Q: How does a small protein hold on to an exposed strand edge, with greasy side chains and charged arginines close by? That is the problem on this peptidase M23 domain-containing protein from Microbacteriaceae.

The target: MPRWSWPVPSPHDVIRGYDAPEMVWSPGHRGIDIAAAPGAIVHAPDSGRVHFTGTVVDRPVLSLEHAGGVLSSFEPVDATVAAGEAVSRGQAIGILRPGHCPESACLHLGARVDGDYVSPLLLLGELPPSVLLPTESLP

The starting 67-residue minibinder: MLIIEKEEDDVYKATQTLKDGSQIIVRIEREGDEIYFPKIRVIGKVSLEELKKELDLIREVFPEFVQ

Modelled complex:
């Protein structure tokens, strides 16, 4: 069983893949965009605790802390859970808002391991571990 | 709940509201590749340990979500 379950219902259409930015402010994509309808219920990909919820400039955001130094992030998502709250794998954690993808609604899902961005597809079991590069950004 | 609002180009305000209603209010200024906190205001009872943790959270969140 993969470490992460998908946070939105099937089909799991990834419409924009992971593309590690060269520098902090450089263009890139620090997660994946998964097609989903506005108003879709977003579910925790793993058990953990709500790391933070909030609004950053113009969009609602949510992040979970999982075992082993793993963080997940979700935008644009109106959280239905509060910071510090324990969550179970598959638990409803928020509601998807529009605004991330120009022509369709989508969820931006991010993954960090020990502070480093990685492709969420690794944790979702869509990439074999042997494609991981050393501690630097993944392509 | 963490709220980050844009005040001006390269100037933001982060407001962290804790469970007991205490608040940490941070002015964020970005210059080049660096950010700094020229002003921090605490409303309510916030321990030094908790303040440090919340400021660290703001430093983590800002570059992740503010692009």
């Amino acid at each position: 069983m993969p470490r992460w379950s998908w946070p939105v219902p099937s089909p799991h259409d990834v419409i924009r893949g992971y593309d590690a930015p060269e520098m902090v402010w450089s263009p890139g994509h620090r997660g994946i965009d998964i097609a989903a309808a506005p108003g879709a219920i977003v579910h925790a990909p793993d058990s953990g605790r709500v790391h933070f919820t909030g609004t950053v400039v113009d969009r609602p955001v949510l992040s979970l802390e999982h075992a082993g130094g793993v963080l997940s992030s979700f935008e644009p998502v109106d959280a239905t859970v509060a910071a510090g709250e324990a969550v179970s794998r598959g638990q409803a954690i928020g509601i998807l808002r529009p605004g991330h993808c120009p022509e369709s609604a989508c969820l931006h899902l991010g993954a960090r391991v020990d502070g480093d961005y990685v492709s969420p597809l690794l944790l979702l079991g869509e990439l074999p571990p042997s494609v991981l590069l050393p501690t630097e950004s993944l392509p | 709940m963490l709220i980050i609002e844009k005040e001006e180009d390269d100037v933001y305000k982060a407001t962290q509201t804790l469970k007991d209603g205490s608040q940490i209010i941070v002015r964020i200024e970005r210059e080049g590749d660096e950010i700094y906190f020229p002003k921090i205001r605490v409303i309510g009872k916030v321990s030094l340990e908790e303040l440090k943790k919340e400021l660290d959270l703001i430093r983590e969140v800002f570059p992740e979500f503010v692009q």

A: All structures and outcomes here are computed, not measured. In the starting design, our first baseline, binder Leu2 and Ile4 pair backbones with target Thr53, Thr55 and Val57, while a helix lies across target Phe52.

Q: Binder Ile3 grazes target Thr55. Binder Glu64 hydrogen-bonds to target Ser73, salt-bridges Arg112 and rests against Tyr117. Does editing isoleucine 3 to asparagine and glutamate 64 to lysine weaken or strengthen the grip?

A: It weakens the predicted grip greatly. No reliable pose emerges, and this design cannot separate the edits.

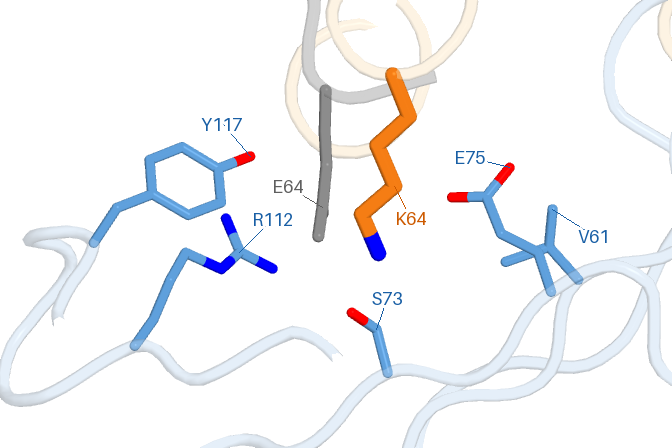
Glutamate 64 to lysine, old side chain gray and new orange, with target Val61, Ser73, Glu75, Arg112 and Tyr117 in blue. These views use one predicted model apiece and draw its polar contacts as dashes; the text follows the consensus of the predictions, so the two can differ.

Q: Is glutamate 64 to lysine alone a weaker or stronger partner?

A: Much weaker in the model, again without a dependable pose. Here, trading a salt bridge for like charge beside target Arg112 probably costs too much.

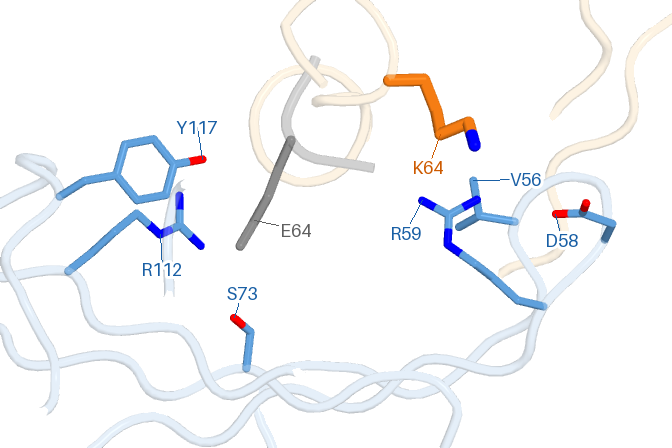
Glutamate 64 to lysine, overlaid on the baseline pose, near target Ser73, Arg112 and Tyr117.

Q: Binder Leu57 nestles against target His51 and Phe52. Would leucine 57 to phenylalanine be worth keeping?

A: No, predicted binding declines sharply and the placement becomes uncertain. The ring may be too bulky there.

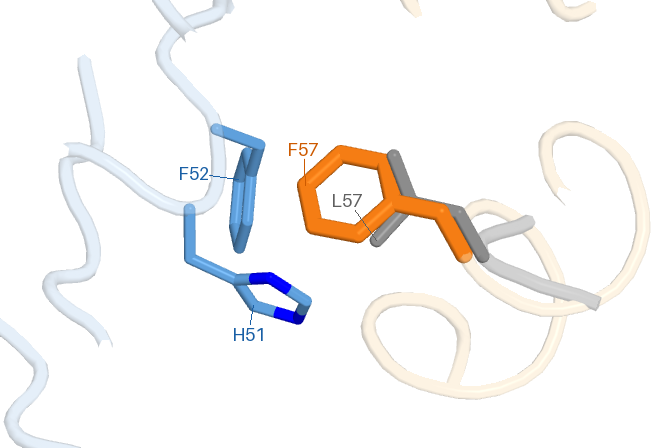
Leucine 57 to phenylalanine, overlaid on the baseline pose, beside target His51 and Phe52.

Q: Asp33, in a binder loop, leans on target Trp25. Would aspartate 33 to alanine make a stronger or weaker candidate?

A: Neither; the predictions are about equal, so the baseline stays. Alanine still meets Trp25, suggesting the carboxylate is dispensable.

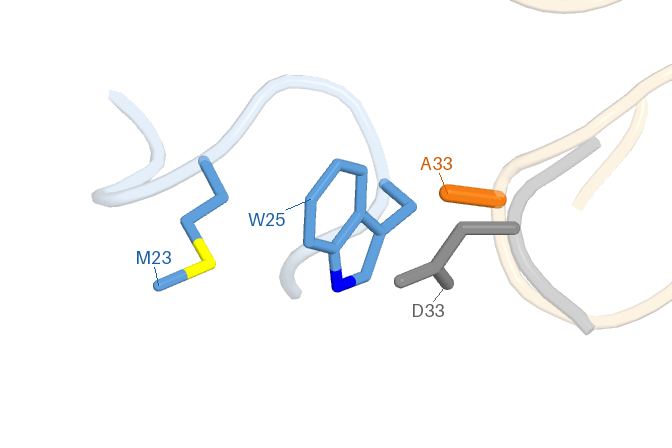
Aspartate 33 to alanine, with target Met23 and Trp25.

Q: I only have budget for improvements. Does isoleucine 3 to alanine, at that light contact with target Thr55, qualify?

A: It doesn't; computed binding goes down, with no trustworthy pose. So faint a contact hardly explains that, though alanine may support the strand poorly.

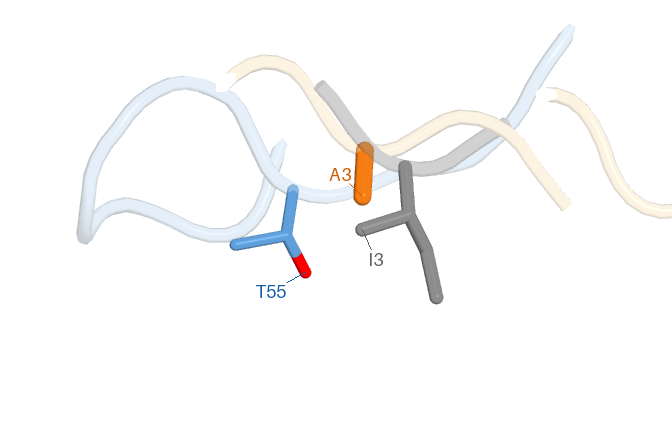
Isoleucine 3 to alanine, beside target Thr55.

Q: Pro63, in the binder's helix, touches target Trp25, and its backbone hydrogen-bonds to target Arg30. Does proline 63 to alanine, with isoleucine 3 to asparagine, weaken or strengthen the grip?

A: It strengthens the predicted grip, and both edits enter the baseline. Asn3 only brushes target Thr55, Ala63 barely reaches target Arg30, and binder Phe62 leaves target Trp25. These contacts don't explain the gain. Alanine may suit the helix better, but neither edit is isolated.

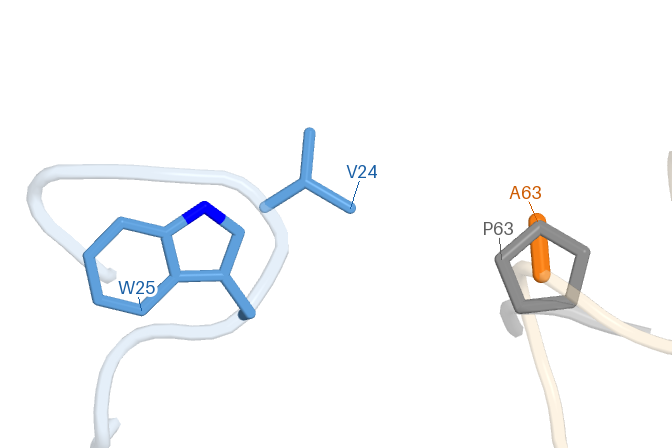
Proline 63 to alanine, with target Val24 and Trp25.

Q: Asp56, on the binder's helix, has no lasting target contact. Does aspartate 56 to glutamate make a weaker or stronger partner?

A: Neither, by prediction, so it is dropped. Binder Arg30 now meets target Trp25, but the longer acid still finds no steady partner.

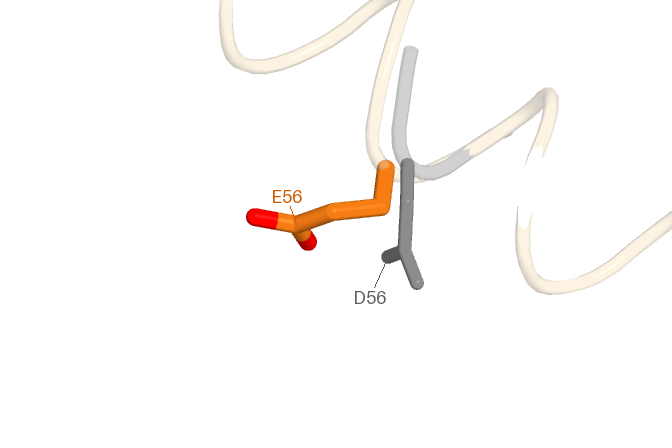
Aspartate 56 to glutamate, with no target residue close enough to draw.

Q: Binder Met1 lies against target Gly54. Would methionine 1 to asparagine be worth keeping?

A: Not especially; modelled binding barely changes. Asparagine hydrogen-bonds to target Thr53 and the Gly54 backbone, perhaps only replacing bonds to water.

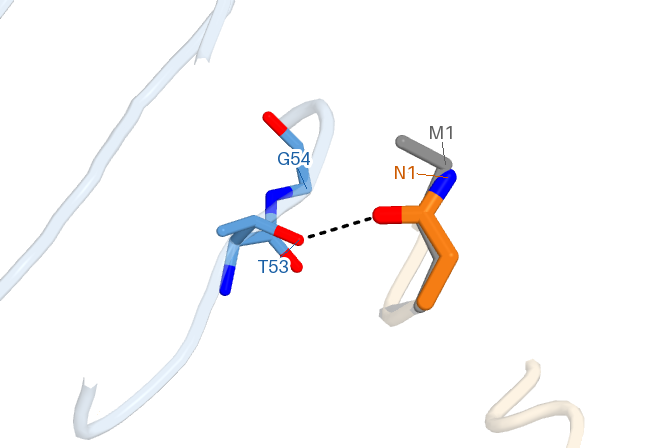
Methionine 1 to asparagine, with target Thr53 and Gly54.

Q: Binder Glu7, on the first strand, has no steady contact, while Glu64 still engages target Ser73, Arg112 and Tyr117. Would glutamate 7 to isoleucine with glutamate 64 to lysine be a stronger or weaker candidate?

A: Stronger, the prediction says, and it becomes the baseline. Ile7 makes no steady contact. Lys64 lies against target Arg112 despite the like charge, and its backbone hydrogen-bonds to Tyr117. Binder Val66 gains target Val57, while binder Ile4, Asp33 and Glu60 lose packing against target Val56, Trp25 and Arg112, respectively. The other edits may let the helix settle differently and accommodate lysine.

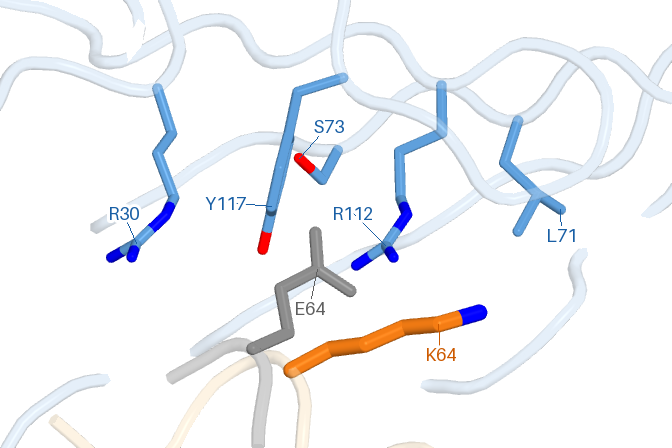
Glutamate 64 to lysine, near target Arg30, Leu71, Ser73, Arg112 and Tyr117.

Q: Binder Val61 touches target Phe52, and binder Val66 touches target Val57. Does valine 61 to isoleucine with valine 66 to alanine qualify as an improvement?

A: It doesn't; expected binding drops steeply. Ile61 keeps Phe52, but Ala66 only skims target Val56 and Val57, and Lys64 loses its backbone bond to target Tyr117. Crowding at 61 or lost packing at 66 could be responsible.

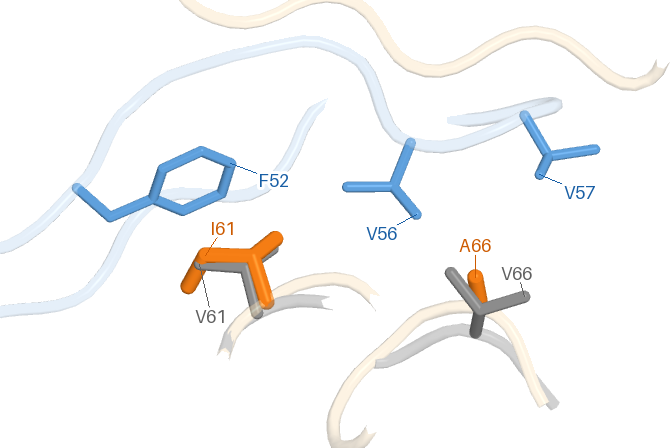
Valine 61 to isoleucine and valine 66 to alanine, with target Phe52, Val56 and Val57.

Q: Binder Lys64 sits against target Arg112 and bonds to Tyr117. Does reverting lysine 64 to glutamate weaken or strengthen the grip?

A: It weakens the computed grip. The salt bridge and earlier packing return, but the backbone bond to Tyr117 goes, and binder Val66 leaves target Val57. Lysine itself therefore helps in this baseline, possibly through the arrangement it allows.

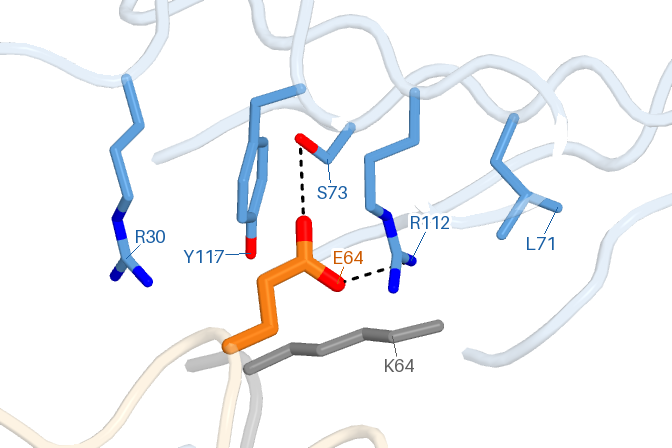
Lysine 64 to glutamate, near target Arg30, Leu71, Ser73, Arg112 and Tyr117.

Q: Glu34, on the binder's fourth strand, has no persistent target contact. Does glutamate 34 to lysine give a weaker or stronger partner?

A: Stronger in the model, making it the baseline. Lysine has no persistent contact either, so the interface offers no explanation; overall charge might matter.

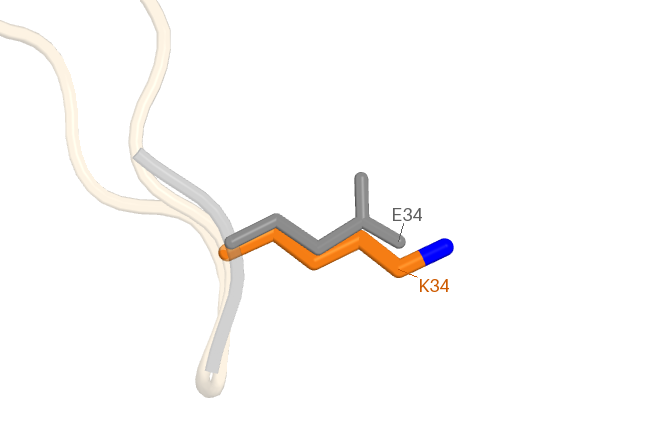
Glutamate 34 to lysine, with no target residue near enough to show.

Q: Binder Ile4 pairs with the target strand. Binder Phe65 sits among target Phe52, Val61 and Ser73, its backbone bonded to Arg59. Would isoleucine 4 to phenylalanine with phenylalanine 65 to valine be worth keeping?

A: No, predicted binding falls heavily, leaving no convincing pose. Valine may underfill the site, or the new ring may disturb strand pairing.

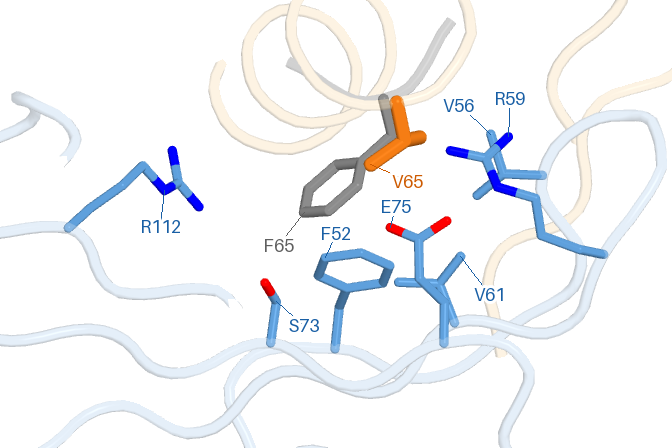
Phenylalanine 65 to valine, overlaid on the baseline pose, near target Phe52, Arg59, Val61 and Ser73.

Q: Binder Val61 and Phe65 both touch target Phe52. Would valine 61 to isoleucine with phenylalanine 65 to tyrosine be a stronger or weaker candidate?

A: Far weaker, as modelled. Tyr65 meets target Val56, Val61 and Ser73 and keeps the Arg59 bond, but leaves Phe52. Binder Leu2 picks up Phe52, yet binder Leu57 loses target His51 and Phe52, and binder Glu60 loses its salt bridge to target Arg112. Added bulk from either edit may displace the helix.

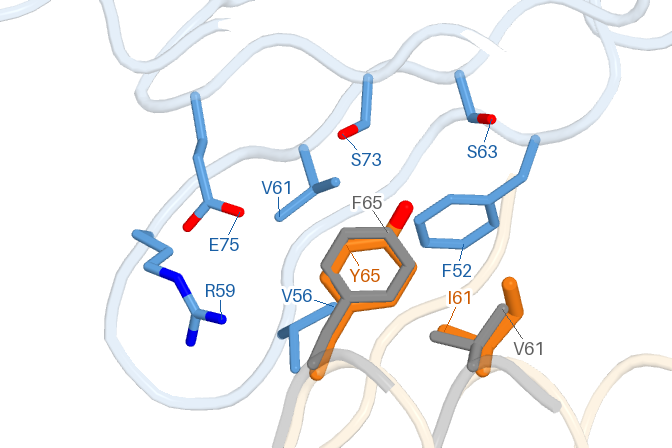
Phenylalanine 65 to tyrosine and valine 61 to isoleucine, near target Phe52, Val56, Val61 and Ser73.

Q: With binder Met1 on target Gly54 and Phe65 against target Phe52, does methionine 1 to tyrosine plus phenylalanine 65 to methionine earn a place in my budget?

A: It doesn't; computed binding plunges and the pose is unresolved. A flexible chain may replace the flat ring poorly, though Tyr1 could share the blame.

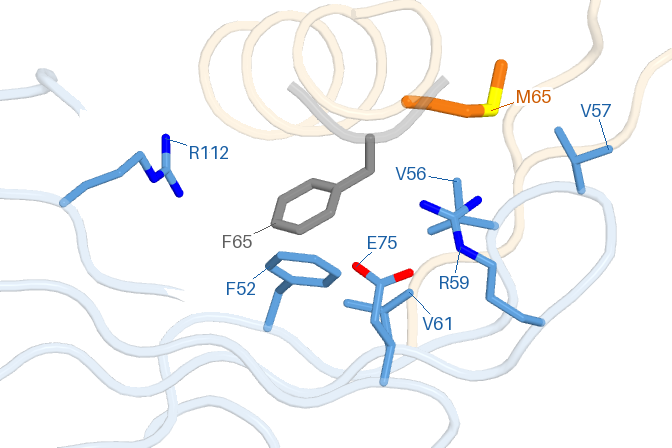
Phenylalanine 65 to methionine, overlaid on the baseline pose, near target Phe52, Val56, Arg59 and Val61.

Q: Tyr12, on the binder's second strand, covers target Val57. Does tyrosine 12 to arginine weaken or strengthen the grip?

A: It weakens the predicted grip severely, with no settled pose. A charged side chain probably covers that greasy valine less well than a ring.

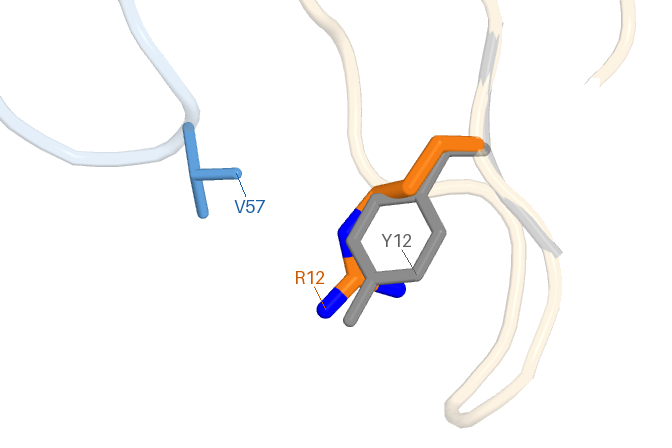
Tyrosine 12 to arginine, overlaid on the baseline pose, beside target Val57.

Q: Binder loop residue Lys19 grazes target Ala83, and Leu57 rests on target His51 and Phe52. Is lysine 19 to asparagine with leucine 57 to alanine a weaker or stronger partner?

A: Much weaker by prediction, and it cannot be placed reliably. Lost leucine packing is the likelier cause, though the edits aren't separated.

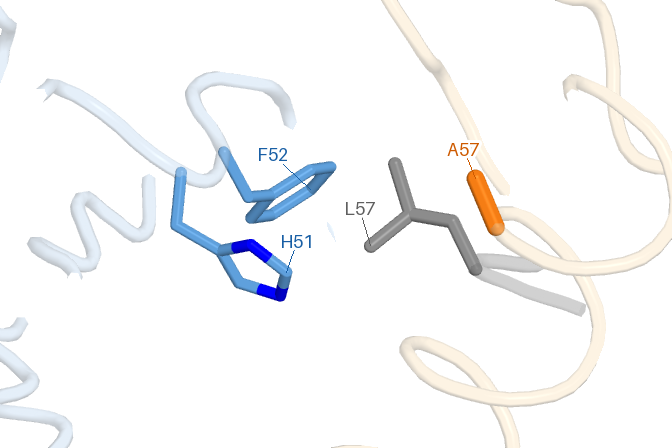
Leucine 57 to alanine, with target His51 and Phe52.

Q: Binder Asn3 only brushes target Thr55. Would asparagine 3 to threonine be worth adopting?

A: Not especially; expected binding hardly moves. Threonine touches Thr55 just as lightly, which may be why.

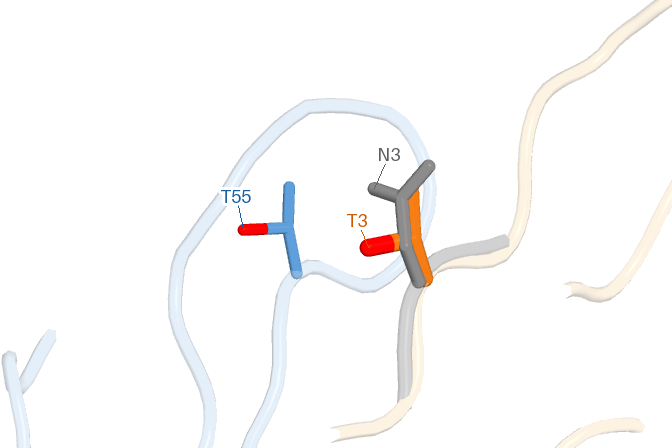
Asparagine 3 to threonine, beside target Thr55.

Q: Binder Asn3 remains by target Thr55, while Lys64 contacts target Arg112 and Tyr117 and now bonds to the Gly115 backbone. Does asparagine 3 to isoleucine with lysine 64 to glutamate qualify as an improvement?

A: It doesn't; predicted binding goes far down. Ile3 grazes Thr55, and Glu64 recovers its original contacts. Binder Ile4 and Phe65 regain target Val56, and Phe65 also target Glu75, but binder Val66 loses target Val57. Losing the lysine arrangement probably hurts again; Ile3's share is uncertain.

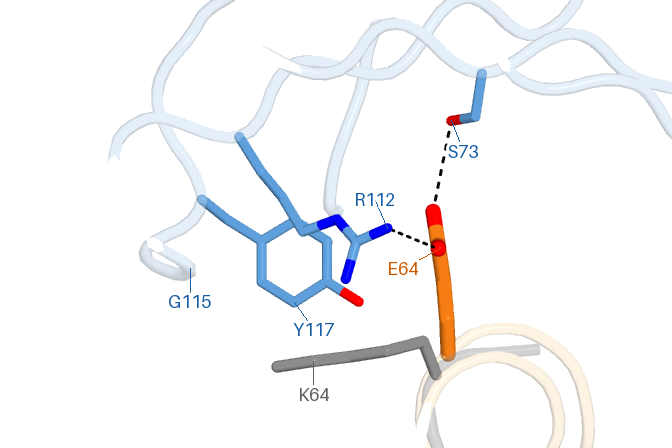
Lysine 64 to glutamate, with target Ser73, Arg112, Gly115 and Tyr117.

Q: Which design comes out best?

A: The one carrying isoleucine 3 to asparagine, glutamate 7 to isoleucine, glutamate 34 to lysine, proline 63 to alanine and glutamate 64 to lysine. It is predicted to bind far better than the start, with a confidently modelled interface.

Its sequence: MLNIEKIEDDVYKATQTLKDGSQIIVRIEREGDKIYFPKIRVIGKVSLEELKKELDLIREVFAKFVQ

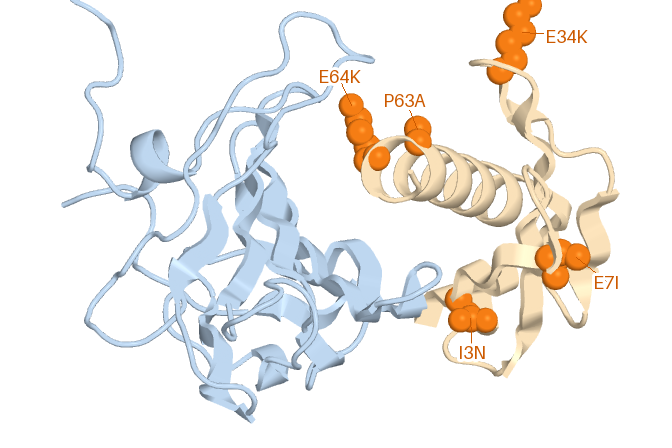
The final complex, target pale blue and binder pale orange, with side chains that differ from the start as orange spheres.

Q: What does this target want from a binder?

A: The predictions favor backbone pairing from binder positions 2 and 4 to target Thr53, Thr55 and Val57, with an aromatic at 12 and valine at 66 covering Val57. Around target Phe52, they favor closely fitted hydrophobic residues: binder Leu57, Val61 and Phe65. An acid at binder position 60 engages target His51 and Arg112.

They disfavor arginine at 12, alanine at 3 and resizing the hydrophobic cluster, although the evidence at 61, 65 and 66 comes only from paired edits. At 64, lysine fails in the starting design but beats glutamate once Asn3, Ile7 and Ala63 are present, so avoid choosing that residue by charge alone.